The target is an Lcl C-terminal domain-containing protein from Gammaproteobacteria.

Target sequence: MKRMTLTLTLLLTCYAPLSAAQSCKPDQILPTQPEGQFLDNGDGTVTDIVNGLMWTKCSLGQTYVDGECQGTPTNYTTWQSALVAASRNQTYAQKGQWRLPNIKELGSLVERSCVAPAINLGTFPSTPSAAYWSNTFDADQVNQAAGIKGRIVDFTDGTEFLTDVSLHRLVRMVRDLTAQ

Starting minibinder: VEIKAKKDDDGNYKIKVIDDDGDDEVTSKLEKSKNFIVVTMKDGKQYVFFLDDDGELYVAYEDDDGQVKLEEIKV

Structure prediction before any mutation:
């Protein structure tokens, strides 16, 4: 008599909760971005037809591969280093005129119906719950030890801060849609 | 705004900022030992001069349309 012993492999269930996933509640909080605002161009860029902008789909330091953003975003410790890094990228998706967003442009990416991160991950995949540099700065409040203060958006919850140049921050590049 | 810069033999930069009307002119020095300088014109407009890791001189400022511009200054 041949009996097959079913070995229950419960070892596959050893997954502990790793980290909080994005939480979106569009039925409780009206999404802040209109349907159809973002067009995925299929080349690693995203067109924002409402604001007349073109964004990189990936954070600076990631690689666009077949609709995905692979690798770790680059941290920029100073506001000026972020500015220079964006300005030097003149070939991404065979386009030039890439720059840091201003604080209003960067804030327009915040999806208020979501947290952790407060952004549409379908449009901007692999966006960490982290701060991103804008090119908006305040030189009047310079502390010699702290350097130039730049404005950031923290995509954990979409909060805007004015911060010094000693903090690590990420970059998403933008260009005017009409730039050639 | 017109920006003039010269590098001296010690690697420091003498920087001159002249407003569009020519009514204001500010001269400053960026020593290579410093991270940056801020030039403030009489109208309150500010220009941040710094060197990158390769020693290239840059200026960041807000233009008349409220846009922040970054320009490399060739010396």
């Amino acid at each position: 008599m041949k009996r097959m012993t079913l070995t229950l492999t419960l070892l596959l269930t050893c997954y502990a909760p790793l980290s909080a996933a994005q939480s979106c509640k569009p039925d409780q909080i009206l999404p802040t971005q209109p349907e159809g605002q973002f067009l995925d161009n299929g080349d690693g860029t995203v067109t924002d037809i409402v604001n007349g902008l073109m964004w990189t789909k990936c954070s600076l330091g990631q690689t666009y591969v077949d609709g995905e953003c692979q690798g770790t975003p680059t941290n920029y410790t100073t506001w000026q280093s972020a500015l220079v890094a964006a300005s030097r990228n003149q070939t991404y998706a065979q386009k030039g005129q890439w720059r840091l967003p201003n604080i209003k442009e960067l804030g327009s990416l915040v999806e208020r119906s979501c947290v952790a991160p407060a952004i549409n991950l379908g449009t901007f995949p692999s966006t960490p719950s982290a701060a991103y540099w804008s090119n908006t700065f305040d030189a009047d409040q310079v502390n010699q030890a702290a350097g130039i203060k730049g404005r950031i958006v923290d995509f954990t919850d979409g909060t805007e801060f004015l911060t010094d140049v000693s903090l690590h921050r990420l970059v998403r590049m933008v260009r005017d849609l009409t730039a050639q | 705004v017109e920006i003039k810069a010269k590098k001296d033999d010690d690697g420091n930069y003498k920087i001159k900022v002249i407003d569009d009307d020519g009514d204001d002119e500010v001269t400053s020095k960026l020593e290579k030992s410093k991270n940056f300088i801020v030039v403030t014109m009489k109208d309150g407009k500010q220009y941040v001069f710094f060197l990158d890791d390769d020693g290239e001189l840059y200026v960041a400022y807000e233009d008349d349309d409220g846009q922040v511009k970054l320009e490399e200054i060739k010396v």

All structures and binding outcomes here are computational predictions, not measurements.

## Candidate 1: F50Y

When you put F50Y into the binder, predicted affinity falls sharply. Binder Phe50, on strand 5, rests against Gln80 and Val84 of a target helix, and with tyrosine there is no reliable model of the complex. The only addition is a hydroxyl, so the site may lack room or a polar partner for it. The starting design remains the running best.

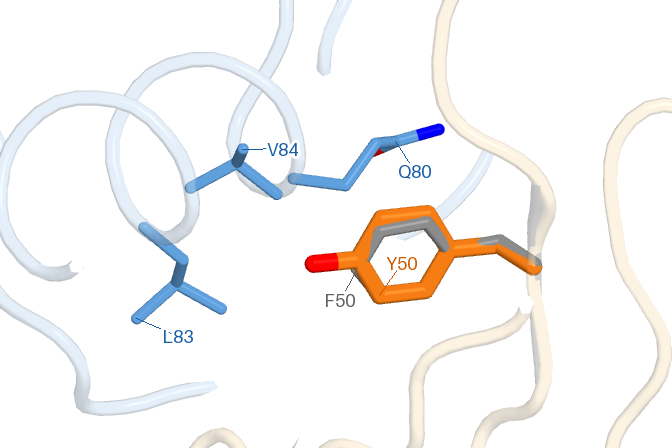
F50Y overlaid on the earlier pose, with the old side chain in gray, the new one in orange and target Gln80, Leu83 and Val84 in blue. These views use one predicted model apiece and draw its polar contacts as dashes; the discussion ignores those that don't recur across predictions.

## Candidate 2: K14E+Q67M

The short version for K14E+Q67M: likely better binding. Binder position 14 makes no lasting target contact either way. On strand 7, binder Gln67 grazes target Arg99 and Asn102, while Met67 also brushes Glu105. Such faint contacts don't explain the gain, and neither substitution can be credited alone. Both carry forward.

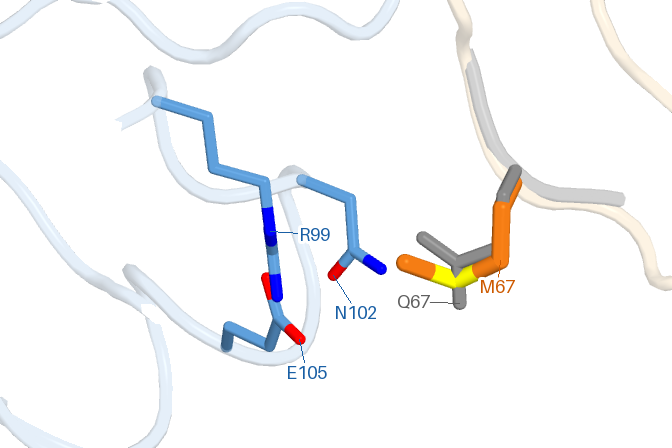
Q67M beside target Arg99, Asn102 and Glu105.

## Candidate 3: F36S+F50L+E62D

For F36S+F50L+E62D, predicted binding deteriorates badly relative to the running best. The binder gives up the Phe36 ring, which sits in a loop against target Gly147 and Ile148, along with the Phe50 ring, and its placement becomes uncertain. Since binder Glu62 has no regular target partner, lost hydrophobic packing is the likelier cause.

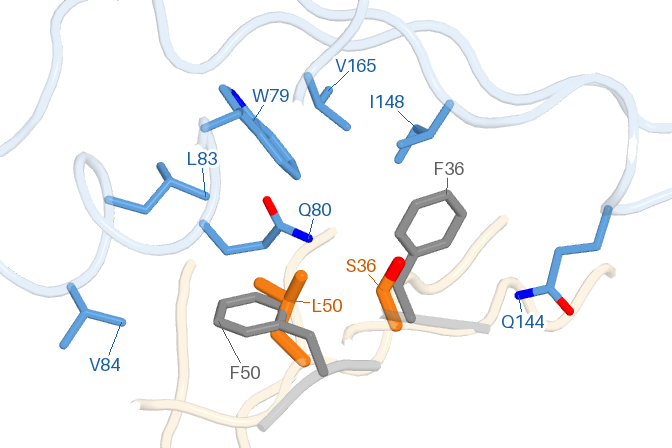
F50L and F36S overlaid on the earlier pose, near target Gln80, Val84 and Ile148.

## Candidate 4: V38A+L70M

V38A+L70M is expected to weaken binding. On strand 4, binder Val38 touches target Ala139, whereas Ala38 meets Ile148 instead. On strand 7, Met70 keeps leucine's partners, target Leu83 and Val84. Alanine may fill its space less well, or flexible methionine may cost more to hold still. Neither is kept.

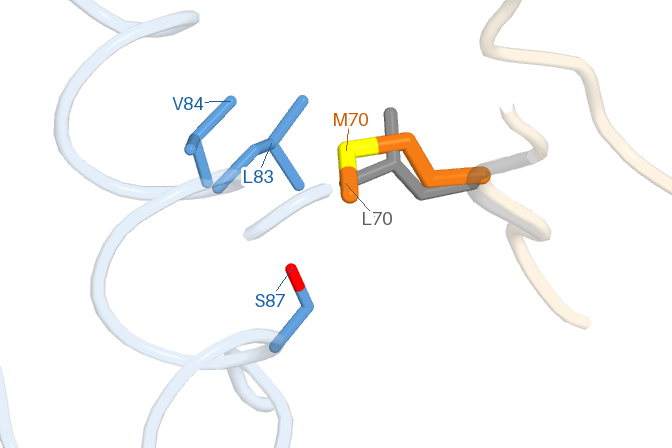
L70M beside target Leu83, Val84 and Ser87.

## Candidate 5: I37L+L70K

When you make I37L+L70K, computed affinity drops steeply. No trustworthy bound arrangement emerges. In the running best, binder Ile37 only skims target Gln144, while Leu70 lies against Leu83 and Val84. Pressing a charged lysine onto that nonpolar patch is the more plausible problem, though the pair isn't separated.

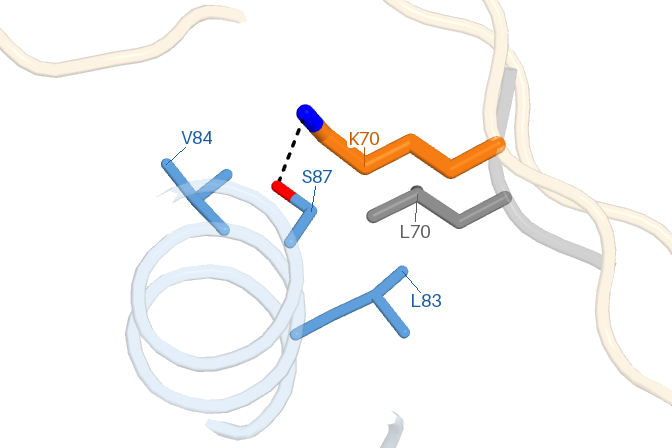
L70K with target Leu83, Val84 and Ser87.

## Candidate 6: V38W+M67I+L70F

The short version for V38W+M67I+L70F: likely worse binding. Binder Trp38 keeps target Ala139 and adds Gln144 and Ile148, Phe70 adds Ser87, and Ile67 loses methionine's light contacts.

Elsewhere, binder Phe36 gains target Gln80 and binder Asp52 gains Val84, but binder Phe50 and Val68 let go of Val84 and Phe137, respectively. The bigger rings may shift the binder, buying new contacts at the expense of better-fitting ones.

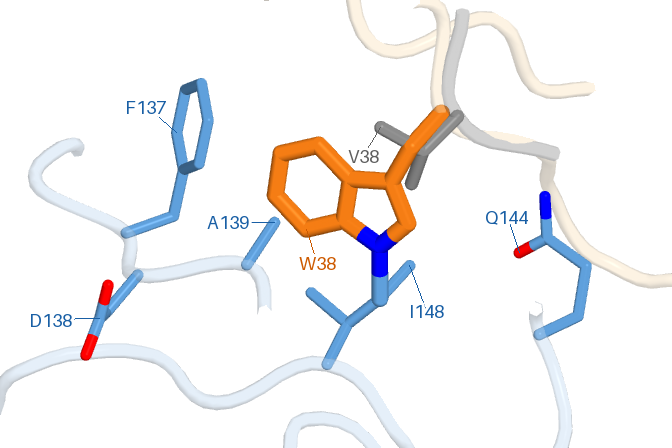
V38W among target Phe137, Ala139, Gln144 and Ile148.

## Candidate 7: V38M+T40G+F50Y

With V38M+T40G+F50Y, modelled binding is far poorer than for the running best. Binder Val38 and Thr40 normally meet target Ala139 and Gln141, but the variant cannot be placed with confidence. Glycine removes a contacting side chain and may loosen strand 4. Still, F50Y does badly alone and could account for the result.

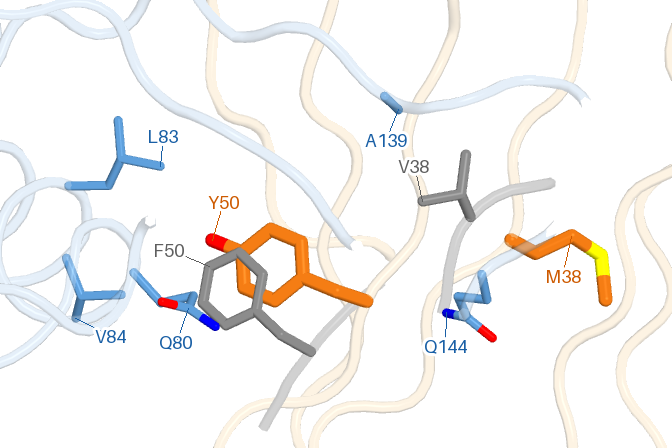
F50Y and V38M overlaid on the earlier pose, near target Gln80, Val84 and Ala139.

## Candidate 8: F50W

F50W is expected to weaken binding. Binder Trp50 stays against target Gln80 but loses Val84. The setback is smaller than with tyrosine even though tryptophan is bigger, so size alone cannot be the rule. Phenylalanine's shape and wholly nonpolar ring seem to suit this helix best.

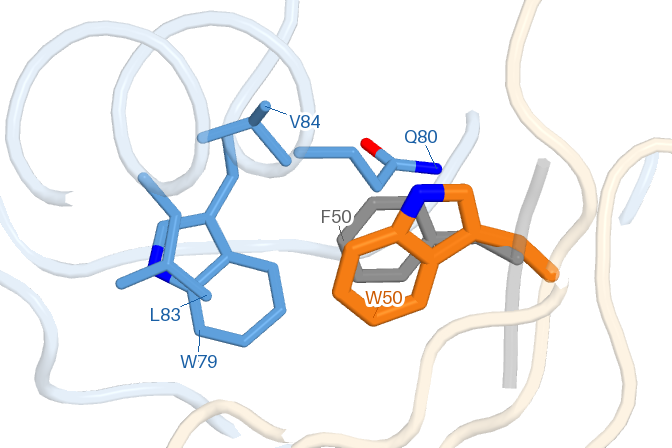
F50W beside target Trp79, Gln80, Leu83 and Val84.

## Candidate 9: I37S

When you put I37S into the binder, predicted affinity falls a long way. Binder Ile37 has only a glancing contact with target Gln144, which doesn't explain why the modelled complex becomes unreliable. Isoleucine favors strands and packs well in cores, so serine may undermine the binder's own fold.

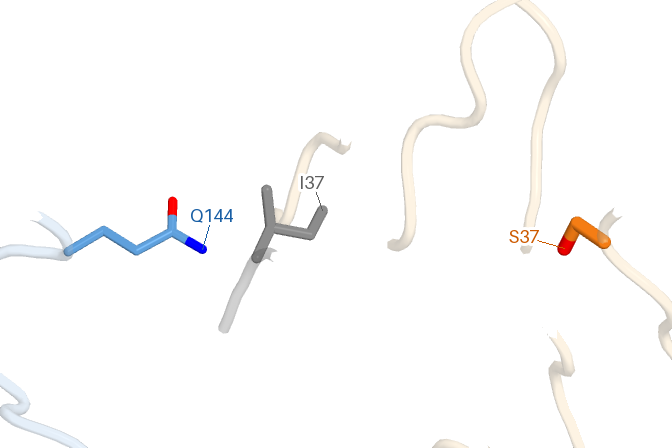
I37S overlaid on the earlier pose, near target Gln144.

## Candidate 10: N35H+F50E

The short version for N35H+F50E: likely much worse binding. Binder Asn35, in a loop, only brushes target Gln80, and the variant has no convincing docked position. The main suspect is Glu50, which would put a carboxylate where a ring covers target Val84, although His35 may contribute.

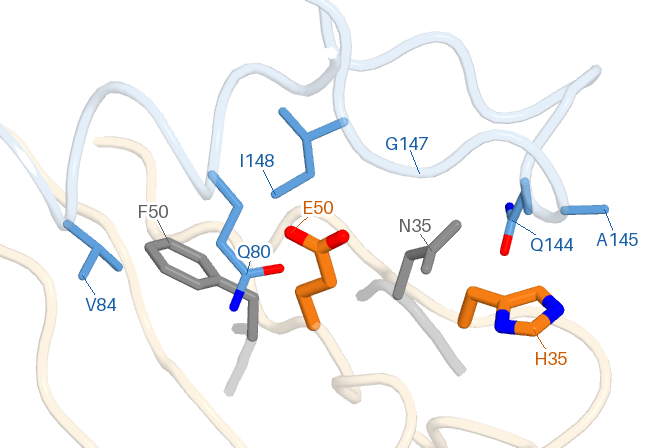
F50E and N35H with target Gln80, Val84, Gly147 and Ile148.

## Candidate 11: Q46I

For Q46I, predicted binding deteriorates severely. In the running best, binder Gln46 on strand 5 hydrogen-bonds to the backbone of target Ala139. Isoleucine's side chain cannot do that, and the binding mode becomes uncertain. This spot probably prefers a polar group, or dislikes branching close to the backbone.

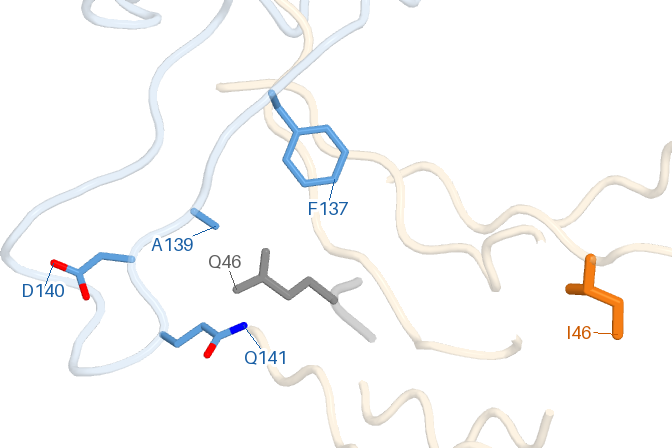
Q46I overlaid on the earlier pose, near target Phe137, Ala139 and Gln141.

## Candidate 12: F36E

F36E is expected to improve binding. Binder Glu36 keeps the ring's packing against target Gly147 and Ile148, and adds hydrogen bonds to Gln80 and the Ile148 backbone. Its methylenes can supply packing while its carboxylate accepts hydrogen bonds, which plausibly explains the gain. F36E joins K14E+Q67M in the running best.

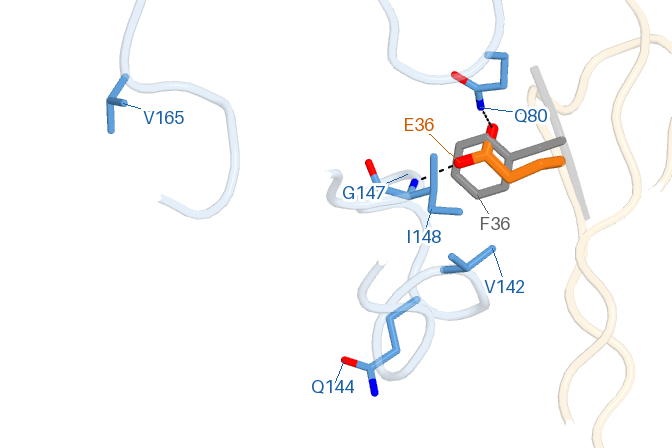
F36E among target Gln80, Gly147 and Ile148.

## Candidate 13: V48Y+F50S+A60Q

When you introduce V48Y+F50S+A60Q, computed affinity plunges. Beforehand, binder Val48 sits against target Phe137 and Ile148, Phe50 against Gln80 and Val84, and Ala60 on strand 6 against Trp79. Afterwards, no dependable complex is predicted. All three replacements change size and add polarity, probably spoiling a largely hydrophobic fit, but their shares of the damage are unknown.

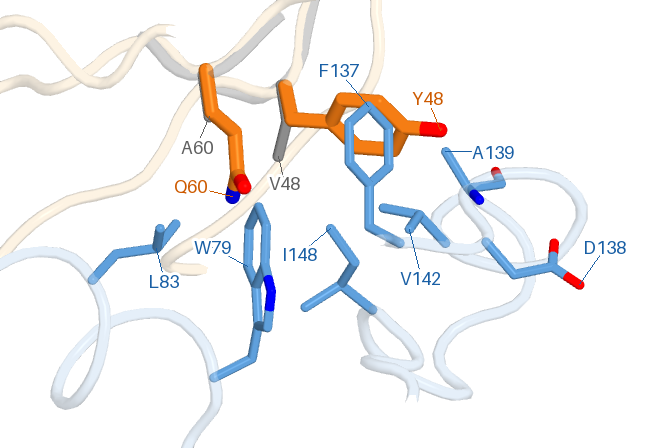
V48Y and A60Q overlaid on the earlier pose, near target Trp79, Phe137 and Ile148.

## Candidate 14: E36F+I37V

The short version for E36F+I37V: likely worse binding. Binder Phe36 still lies on target Gly147 and Ile148, but glutamate's hydrogen bonds are gone. Binder position 37 has no persistent target contact with either side chain. The loss fits a reversal of candidate 12, though Val37 may play a part. The running best keeps Glu36.

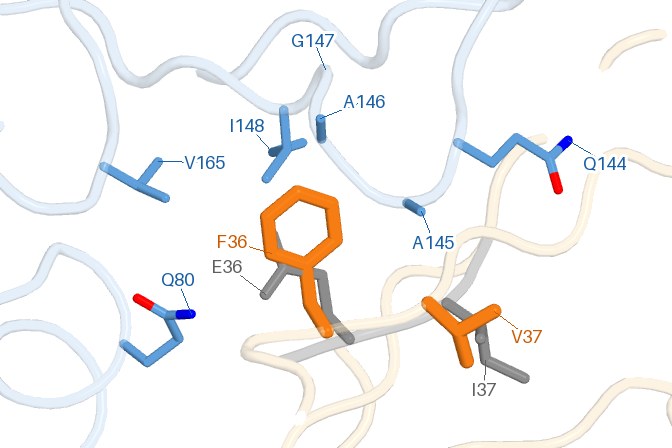
E36F and I37V with target Gln80, Gln144, Gly147 and Ile148.

## Candidate 15: D9K+E36F+Q46N

With D9K+E36F+Q46N, predicted binding improves on the running best. Binder Gln46 by now only grazes target Ala139, whereas the shorter Asn46 packs against it and hydrogen-bonds to Gln141. Binder Phe36 again forfeits glutamate's hydrogen bonds, this time settling on target Ile148 and Val165. Binder loop position 9 has no stable target contact before or after, and Ala60 loses target Trp79.

Given how E36F fares in candidate 14, Asn46 is an appealing explanation, but no variant isolates it. All three substitutions carry forward.

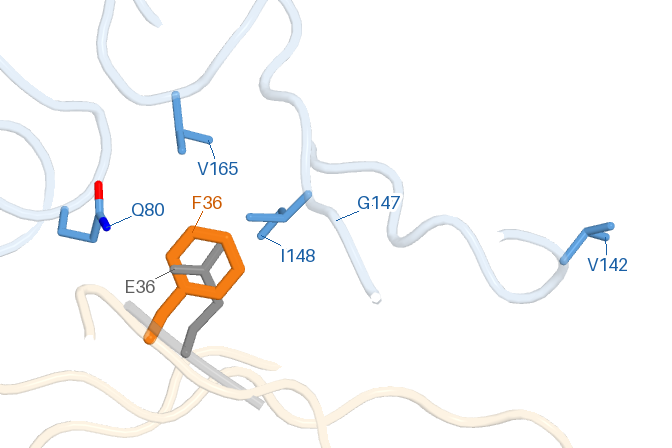
E36F beside target Gln80, Ile148 and Val165.

## What the target wants

The overall best is candidate 15, which is predicted to bind far better than the start and differs from it by D9K+K14E+Q46N+Q67M.

Final sequence: VEIKAKKDKDGNYEIKVIDDDGDDEVTSKLEKSKNFIVVTMKDGKNYVFFLDDDGELYVAYEDDDGMVKLEEIKV

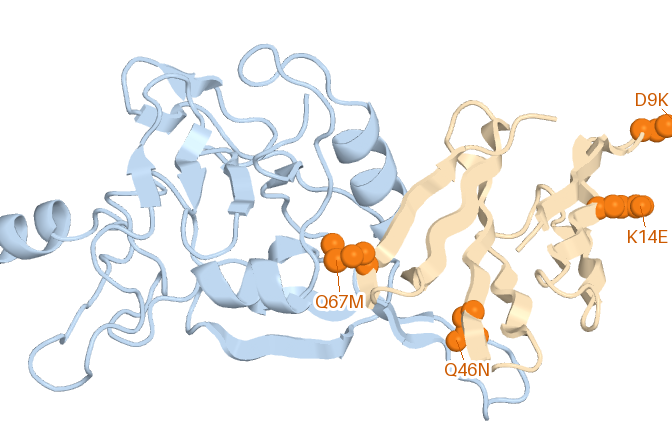
The final complex, with the target in pale blue, the binder in pale orange and side chains that differ from the start as orange spheres.

The predictions favor a closely fitted hydrophobic face on the binder's strands. Binder Phe50 covers target Gln80 and Val84, Leu70 covers Leu83 and Val84, Val48 meets Phe137 and Ile148, and Val68 meets Asn135 and Phe137.

Around that face, they favor polar side chains with a partner in reach. Binder Asp52 forms a salt bridge with target Arg88, and Tyr58 hydrogen-bonds to the same arginine while touching Val84, though neither position is varied here. Binder Asn46 and Thr40 engage target Gln141, and an amide appears to suit position 46. Binder position 36 accepts glutamate or phenylalanine against target Ile148, with glutamate ahead in the direct comparison.

The predictions argue most clearly against tyrosine or tryptophan at binder position 50, isoleucine at 46 and serine at 37. With less certainty, because the substitutions come in groups, they also discourage shrinking Phe50, adding charge or polarity to the hydrophobic face, and putting bulky rings at 38 and 70.